# Substitutions in a minibinder for gamma-glutamylcyclotransferase

Target, a bacterial gamma-glutamylcyclotransferase: MTMDAPLRLFVYGTLKRGFWNHRRFCDGFVSAQDAAVCGRLYEMPSGLPALLVPEESVLAEGSADVREDLQMQEHPGRDPADAFQAATAAAGEWMRVSGEMFTFDDPKPRLRDLDWLEGFQPGEPCFYRRVLVPVETSAGTAAAWTYIIAEEPSRDWRLLRSGAWPEEGGPGGRD

Starting design, a 79-residue minibinder: MTREEFEELKMEVFKELIDVSFDAHKKREELGGEHEEIFDEQERVNKKYRLMILRATATEDDLEELQEKLEDIKEFLNS

The two are predicted to dock like this:
């Protein structure tokens, strides 16, 4: 790995340890940390989570070129800590969204499979965008890739005020 | 079927769609260009129904159609 940095991925949903997409798509991480982003986390009617982040916090858009993505991850043009603070000060009702940050030493096959899972194709209309955002951990703030919703939340999406998915207690039948 | 039963079925079918579609995705790589028509169809199925479920527009009939399509591709993948 003398030429390329490990891939950093922030996850907040079914890719988290103990959830049903984790093993197939995140097995083989080289590190895992509790993490947070500044955003808004919704539960869609499907029961699946959707993340929005302030556009001020988007450091880069995902591309078709893994090397470009890793270069942006390591050299985003803004200090991730400064970007995180700017996001918390941004207009809107943004909050702390809890998740996990994984690192992987196999970025090319890893991103291919993750982008496939999320249906992300650079330059195409997609339900999810892959974006680089500041991610807070106990070790500090780093830039990491994550998948956010490309659409505005519809009225029947439920804001998860705890900032975590899944959320205990909610509209009937969820306990 | 009740709304709760429908939502549970929808999530179960969604998980199966992801699992089967990923298996097909990896099998396509393994086969190196053979059976492309089958894999193209499976990709269309995955994209179509995934969006219907994520946007909450899938009906009970849509889920039944999807289940039939998933059984067909599973049979192919296991052959």
């Amino acid at each position: 790995m003398t030429m390329d940095a490990p891939l950093r991925l922030f996850v907040y949903g079914t890719l988290k340890r103990g959830f049903w997409n984790h093993r197939r798509f995140c097995d083989g991480f080289v590190s895992a940390q509790d993490a947070a982003v500044c955003g808004r986390l919704y539960e869609m009617p499907s029961g699946l989570p959707a993340l929005l982040v302030p556009e001020e916090s988007v450091l880069a858009e995902g591309s078709a070129d893994v090397r470009e993505d890793l270069q942006m991850q390591e050299h985003p043009g803004r200090d991730p800590a400064d970007a995180f603070q700017a996001a918390t000060a941004a207009a809107g009702e943004w909050m702390r969204v809890s998740g996990e940050m994984f690192t992987f030493d196999d970025p090319k096959p890893r991103l291919r499979d993750l982008d496939w899972l999320e249906g992300f194709q650079p330059g195409e209309p997609c339900f999810y965008r892959r974006v680089l955002v500041p991610v807070e951990t106990s070790a500090g703030t780093a830039a990491a890739w994550t998948y956010i919703i490309a659409e505005e939340p519809s009225r029947d999406w439920r804001l998860l005020r705890s900032g975590a998915w899944p959320e205990e207690g909610g509209p009937g039948g969820r306990d | 079927m009740t709304r709760e039963e429908f939502e549970e079925l929808k999530m179960e079918v969604f998980k199966e769609l992801i699992d089967v579609s990923f298996d097909a995705h990896k099998k396509r790589e393994e086969l190196g260009g053979e059976h492309e028509e089958i894999f193209d169809e499976q990709e269309r199925v995955n994209k179509k129904y995934r969006l219907m479920i994520l946007r909450a527009t899938a009906t009970e009939d849509d889920l039944e159609e999807l289940q039939e399509k998933l059984e067909d591709i599973k049979e192919f993948l296991n052959s």

The site on the target includes Asn21, Arg24, Phe25, Arg112, Asp113, Trp116 and Leu117 in helices, Met44, Leu48 and Tyr128 in strands, and Trp20, Pro45, Ser46, Phe127 and Glu151 in loops. The binder meets it with two helices and the loop that follows them.

All structures and binding effects here are computed, not measured. Each trial alters the working design, the best binder so far, and is compared with it.

## Trial 1: methionine in place of Leu54

Leu54, in the binder's second helix, packs against target Phe127. With methionine there, predicted stability is about the same, and leucine stays. Met54 keeps that contact, reaches target Tyr128 and hydrogen-bonds to the backbone of target Ser46, while binder Ile18 loses target Leu117. Either hydrophobic side chain seems adequate here.

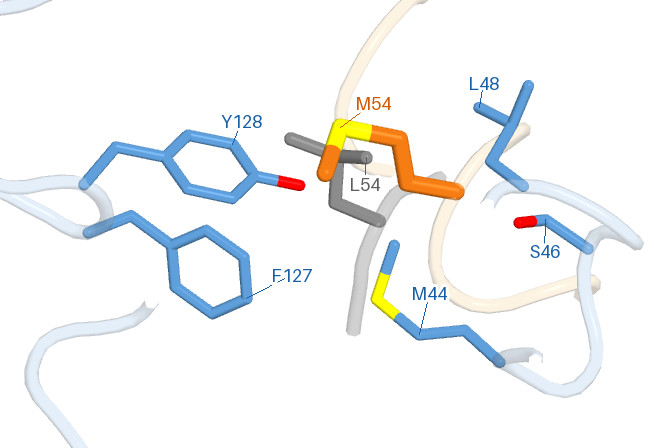
Methionine in place of Leu54 near target Ser46, Phe127 and Tyr128, with the old side chain gray, the new one orange and target residues blue. Dashes in these pictures mark polar contacts in a single prediction; a bond that most other predictions lack is treated as absent in the text.

## Trial 2: valine in place of Glu7, arginine in place of Lys26, aspartate in place of Glu29

All three sit in the first helix. Glu7 grazes target Pro45. Lys26 forms a salt bridge with target Asp113 and Glu29 with target Arg112, each also lying near a like charge.

The set is predicted to leave stability essentially unchanged and is not kept. Arg26 reproduces the lysine's interactions, while Val7 and Asp29 have no lasting contacts. The bridge from position 29 may be dispensable.

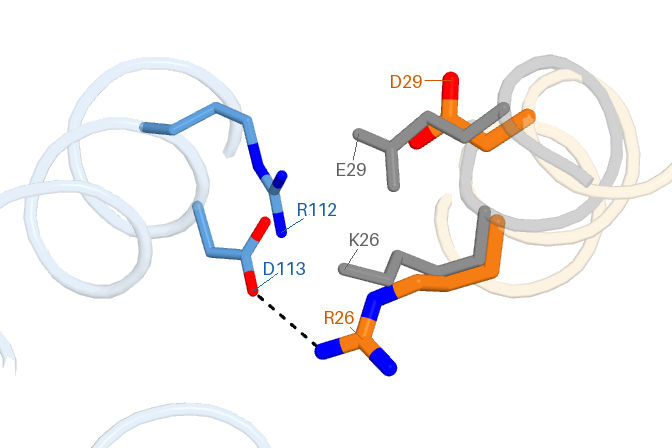
Arginine in place of Lys26 and aspartate in place of Glu29, with target Arg112 and Asp113.

## Trial 3: tryptophan in place of Phe22

From the first helix, Phe22 rests against target Arg24, Phe25, Asp113 and Trp116. Tryptophan is predicted neither to stabilize nor to destabilize the complex, so phenylalanine remains. The larger ring touches the same residues, but binder Asp19, Asp23 and Lys26 lose polar links to the target. Its extra surface may offset those losses.

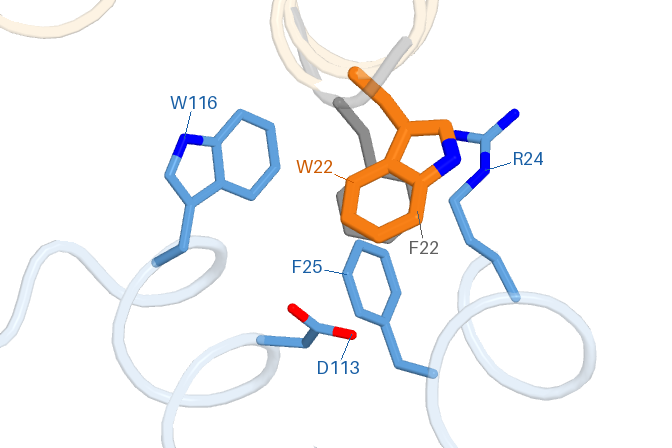
Tryptophan in place of Phe22, among target Arg24, Phe25, Asp113 and Trp116.

## Trial 4: aspartate in place of Glu29

This time the substitution at binder Glu29, the partner of target Arg112, comes alone. Predicted stability hardly moves, and glutamate stays. Asp29 holds the salt bridge here and no longer lies close to target Asp113. With trial 2, this suggests that the acid's length matters little.

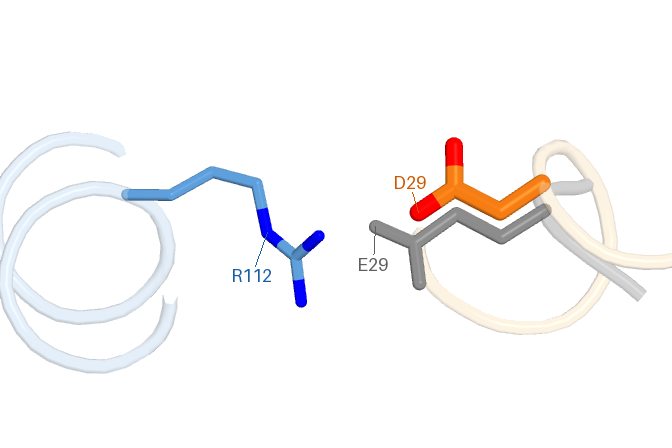
Aspartate in place of Glu29, beside target Arg112.

## Trial 5: arginine in place of Lys15, phenylalanine in place of Ile18, glutamate in place of Lys47

In the first helix, Lys15 and Ile18 both lean on target Trp20, and Ile18 also meets target Leu117. Lys47, in the second helix, has no stable partner.

Together these are predicted to destabilize the complex greatly, and they are dropped. The new residues have the same partners as the old, so the contacts do not explain the loss. A rigid ring could crowd position 18, but no substitution is tested alone.

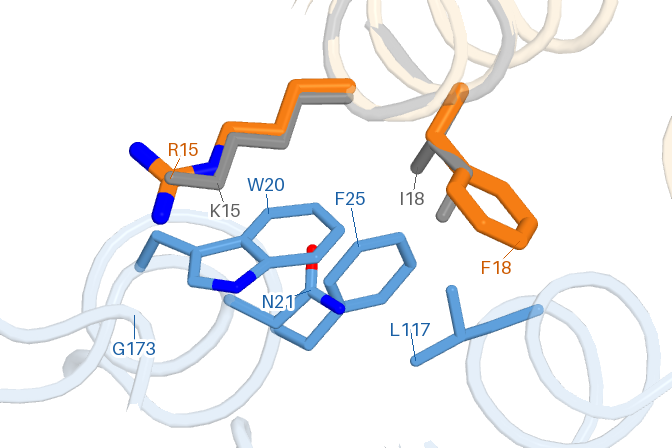
Phenylalanine in place of Ile18 and arginine in place of Lys15, near target Trp20, Phe25 and Leu117.

## Trial 6: phenylalanine in place of Lys15, histidine in place of Lys26, tyrosine in place of Arg55

Binder Lys15 lies on target Trp20, and Lys26 pairs with target Asp113. Arg55, in the second helix, packs against target Phe127 and bridges to target Glu151.

The model predicts little net effect, and the working design stands. Phe15 touches target Thr14 and Trp20, His26 hydrogen-bonds to Asp113, and Tyr55 keeps only Phe127. Binder Phe14 and Ile18 lose Trp20, and Asp19 loses its hydrogen bond to target Arg24. New packing may balance these losses.

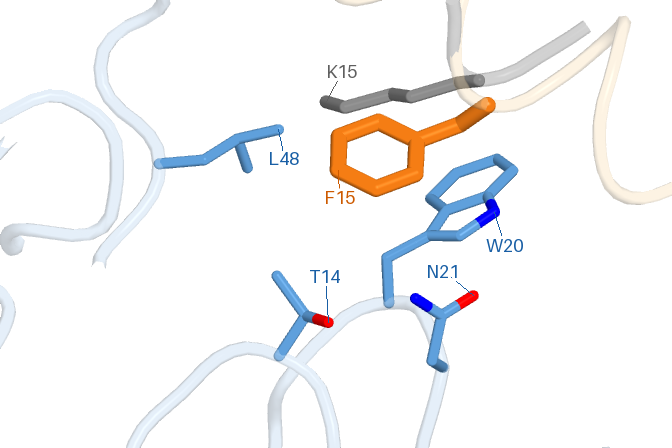
Phenylalanine in place of Lys15, with target Thr14, Trp20, Asn21 and Leu48.

## Trial 7: glycine in place of Ala56

Ala56, in the loop after the second helix, touches target Pro45. Removing its methyl group has no clear effect on predicted stability, and alanine is retained. Gly56 only brushes the proline, so that contact probably contributes little.

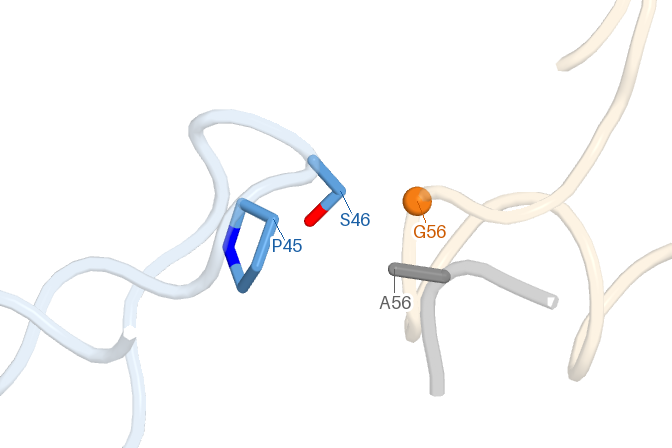
Glycine in place of Ala56, near target Pro45 and Ser46.

## Trial 8: methionine in place of Phe22

Binder Phe22 sits among target Arg24, Phe25, Asp113 and Trp116. Methionine is predicted to destabilize the complex and is discarded. It reaches the same residues, though binder Asp19 loses its backbone hydrogen bond with Arg24. That bond also disappears with the tolerated tryptophan, so the likelier cause is the loss of a flat, rigid ring suited to aromatic neighbours.

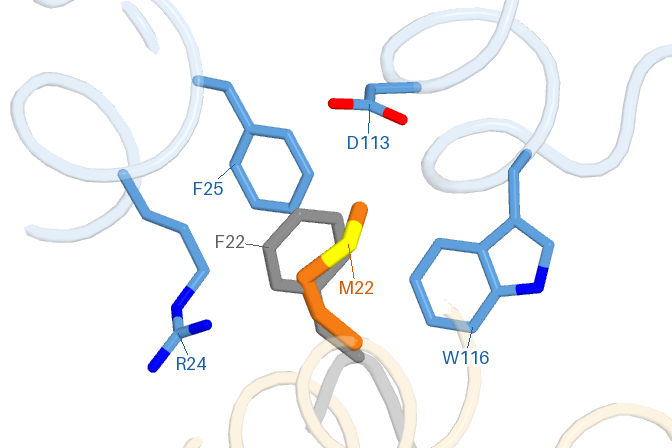
Methionine in place of Phe22, among target Arg24, Phe25, Asp113 and Trp116.

## Trial 9: valine in place of Phe22

A small, branched side chain now replaces the same ring, which spans the target from Arg24 to Trp116. The complex is predicted to be destabilized, and Phe22 stays. Val22 keeps target Arg24, Phe25 and Trp116 but misses Asp113, which also loses its bridge to binder Lys26. Valine probably underfills the space.

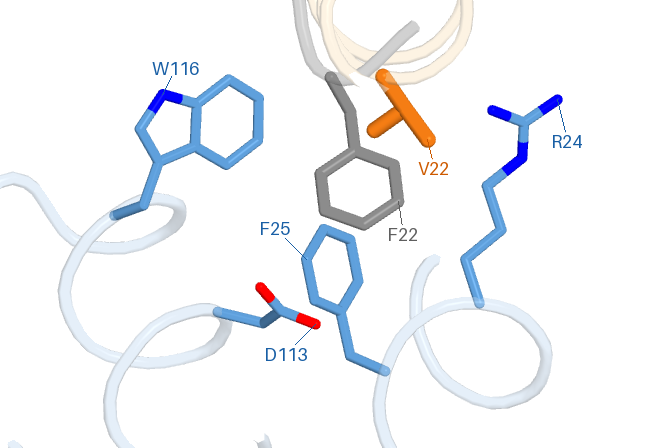
Valine in place of Phe22, with target Arg24, Phe25, Asp113 and Trp116.

## Trial 10: phenylalanine in place of His25

His25, a turn further along the first helix, packs against target Trp116. This substitution is predicted to stabilize the complex and enters the working design. The binder's new Phe25 touches both Trp116 and target Arg112, and binder Glu29 is no longer near the like charge of target Asp113. A less polar ring plausibly suits the tryptophan and the arginine's long side chain.

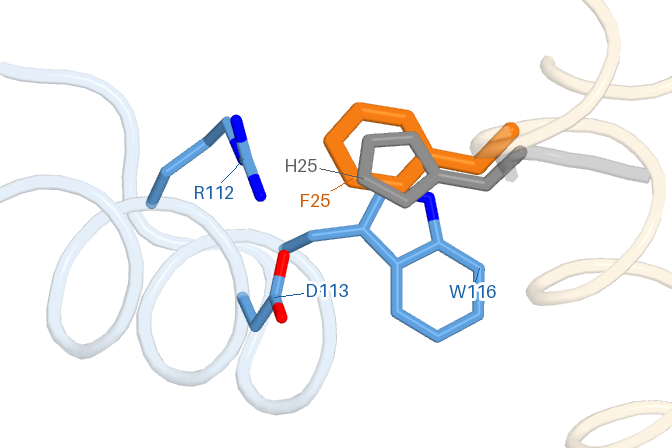
Phenylalanine in place of His25, with target Arg112, Asp113 and Trp116.

## Trial 11: glycine in place of Ser21

Ser21, also in the first helix, is another neighbour of target Trp116. Glycine here is predicted to stabilize the complex and is carried forward. It makes only faint contact with the tryptophan, so added packing does not explain the gain. Removing the serine side chain may give the target's ring room or avoid burying a hydroxyl, outweighing glycine's usual cost in a helix.

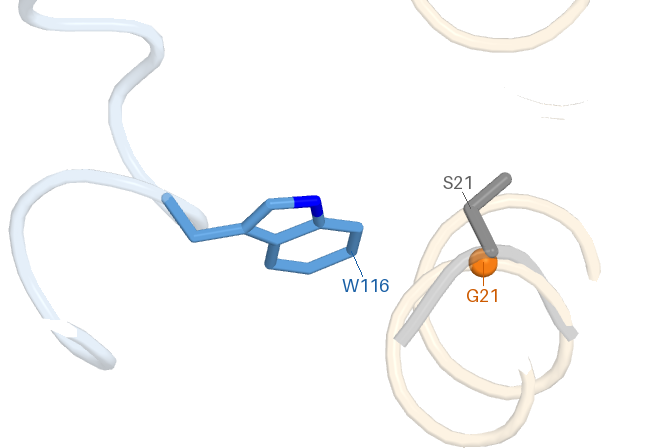
Glycine in place of Ser21, beside target Trp116.

## Trial 12: leucine in place of Asp19

In the working design, first-helix Asp19 has a salt bridge and a backbone hydrogen bond with target Arg24. Stability is predicted to be similar with leucine, which is not adopted. Leu19 packs against the arginine instead, perhaps making up for the polar links.

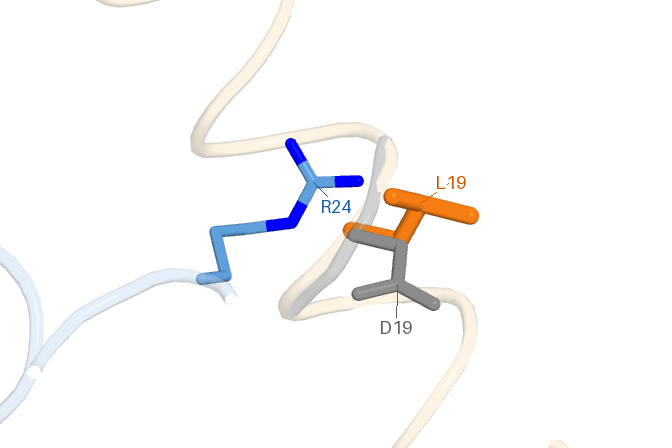
Leucine in place of Asp19, beside target Arg24.

## Trial 13: valine in place of Phe22, tyrosine in place of Phe25, tyrosine in place of Lys47

The binder's Phe22 and Phe25 both press on target Trp116, the former also reaching target Asp113 and the latter target Arg112. Binder Lys47 skims target Gln121.

The combination is predicted to destabilize the complex severely and is set aside. Val22 again misses Asp113, and binder Lys26 loses its bridge. Tyr25 leaves Trp116 and only grazes Arg112 and Asp113, while Tyr47 lightly touches the target around Phe127. Binder Met11 and Arg50 gain packing. Valine was already unfavorable alone, and the tyrosines' share cannot be separated.

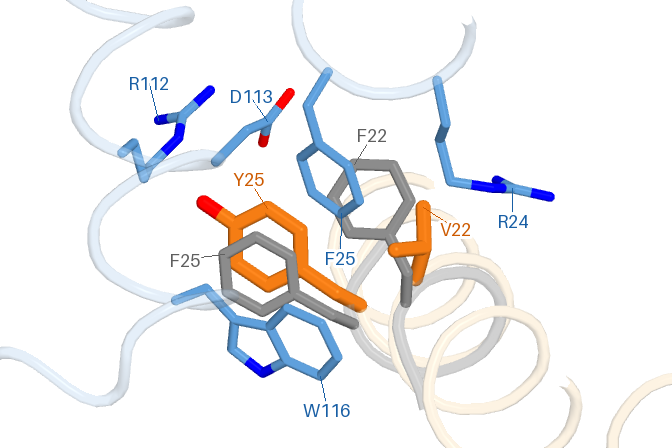
Valine in place of Phe22 and tyrosine in place of binder Phe25, with target Arg24, Phe25, Arg112, Asp113 and Trp116.

## Trial 14: arginine in place of Lys10, lysine in place of Arg50, isoleucine in place of Thr57

Neither Lys10 in the first helix nor Thr57 in the loop holds a target contact. Arg50, in the second helix, hydrogen-bonds to the backbone of target Trp116 and Leu117.

Jointly, the substitutions are predicted to stabilize the complex, and all three are kept. Arg10 adds a hydrogen bond to the backbone of target Pro45, Lys50 preserves the existing bonds, and Ile57 finds no partner. Binder Asn46 now packs against Trp116. These additions could explain the gain, but no one substitution can be credited.

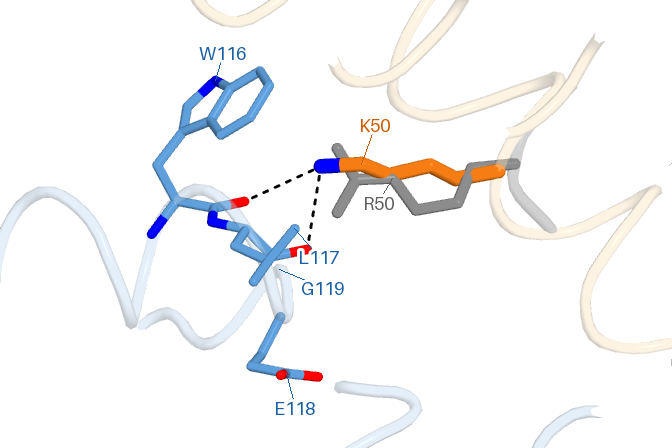
Lysine in place of Arg50, with target Trp116, Leu117, Glu118 and Gly119.

## Trial 15: glutamine in place of Arg10, alanine in place of Met11, arginine in place of Phe22

Binder Arg10 bonds to target Pro45, Met11 packs against target Trp20 and Leu48, and Phe22 occupies the patch between target Arg24 and Trp116.

A large destabilization is predicted, so the working design is unchanged. Gln10 and Ala11 hold no contacts. Arg22 keeps most of the ring's partners and bonds to the backbone of Arg24, but binder Asp19 and Asp23 lose polar links to that residue. Lost packing and a positive charge beside Arg24 may both contribute.

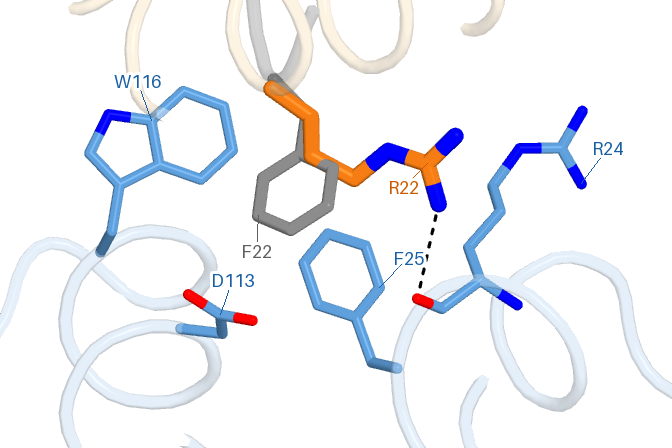
Arginine in place of Phe22, with target Arg24, Phe25, Asp113 and Trp116.

## Trial 16: glutamine in place of Lys15

Binder Lys15 lies against target Trp20. Glutamine leaves the complex about as stable in the prediction, and lysine stays. Gln15 keeps the packing, while binder Asp19 trades its hydrogen bond with target Arg24 for simple contact. Position 15 appears not to need a charge.

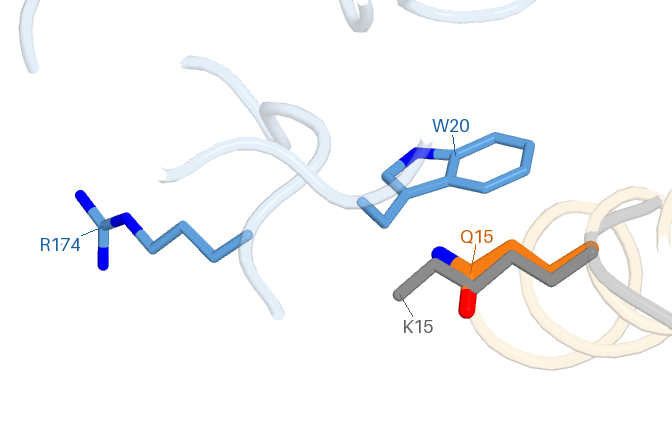
Glutamine in place of Lys15, with target Trp20 and Arg174.

## Trial 17: glutamate in place of Lys50

Binder Lys50 hydrogen-bonds to the backbone of target Trp116 and Leu117. Reversing its charge is predicted to make little difference and is not carried forward. Glu50 just grazes Leu117. Binder Leu54 gains target Leu48, while Ile18 and Asn46 each lose a contact. The backbone bonds therefore seem dispensable.

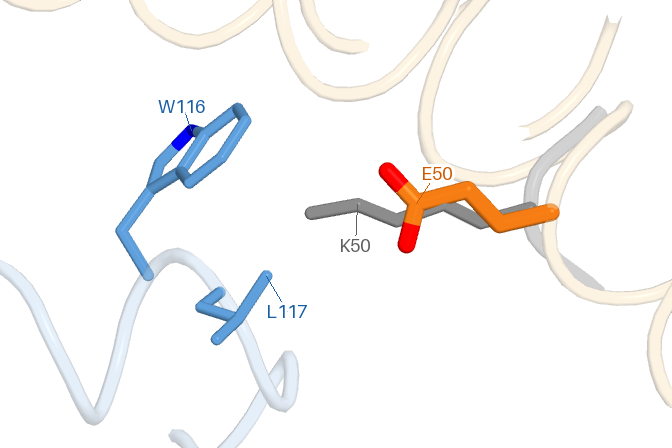
Glutamate in place of Lys50, near target Trp116 and Leu117.

## The resulting design

The best design overall comes from trial 14: MTREEFEELRMEVFKELIDVGFDAFKKREELGGEHEEIFDEQERVNKKYKLMILRAIATEDDLEELQEKLEDIKEFLNS

It differs from the start by Arg10, Gly21, Phe25, Lys50 and Ile57. Its complex is predicted to be far more stable, and its interface is modelled with confidence.

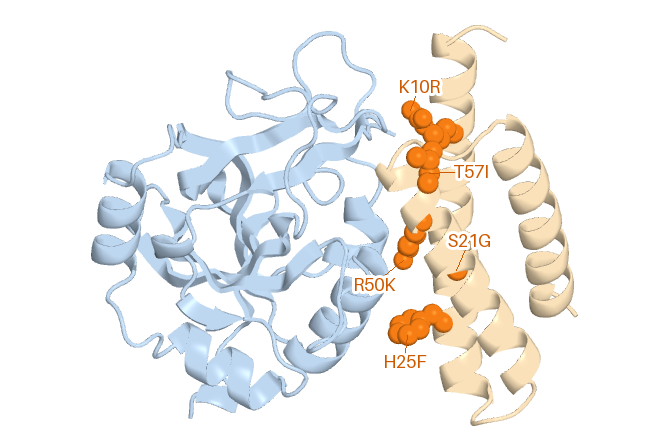
The whole final complex, with the target pale blue, the binder pale orange and side chains that differ from the start as orange spheres.

## What this target wants from a binder

The predictions favor close attention to the patch around target Trp116: an aromatic ring at binder position 22, phenylalanine at 25 and glycine at 21. They disfavor methionine or valine at 22. Arg22, Tyr25, Phe18 and Ala11 appear only in strongly unfavorable combinations, so they merit caution without individual blame.

In the modelled interface, binder Met11, Phe14 and Ile18 cover target Trp20, while Leu51, Leu54 and Arg55 cover target Phe127, suggesting that both patches want nonpolar surface. Arg10, Lys50 and Ile57 are favored as a group. Binder positions 15, 19, 26, 29, 50, 55 and 56 each accept some alternative, so the predictions put more weight on fit around the target's aromatic rings than on any one salt bridge.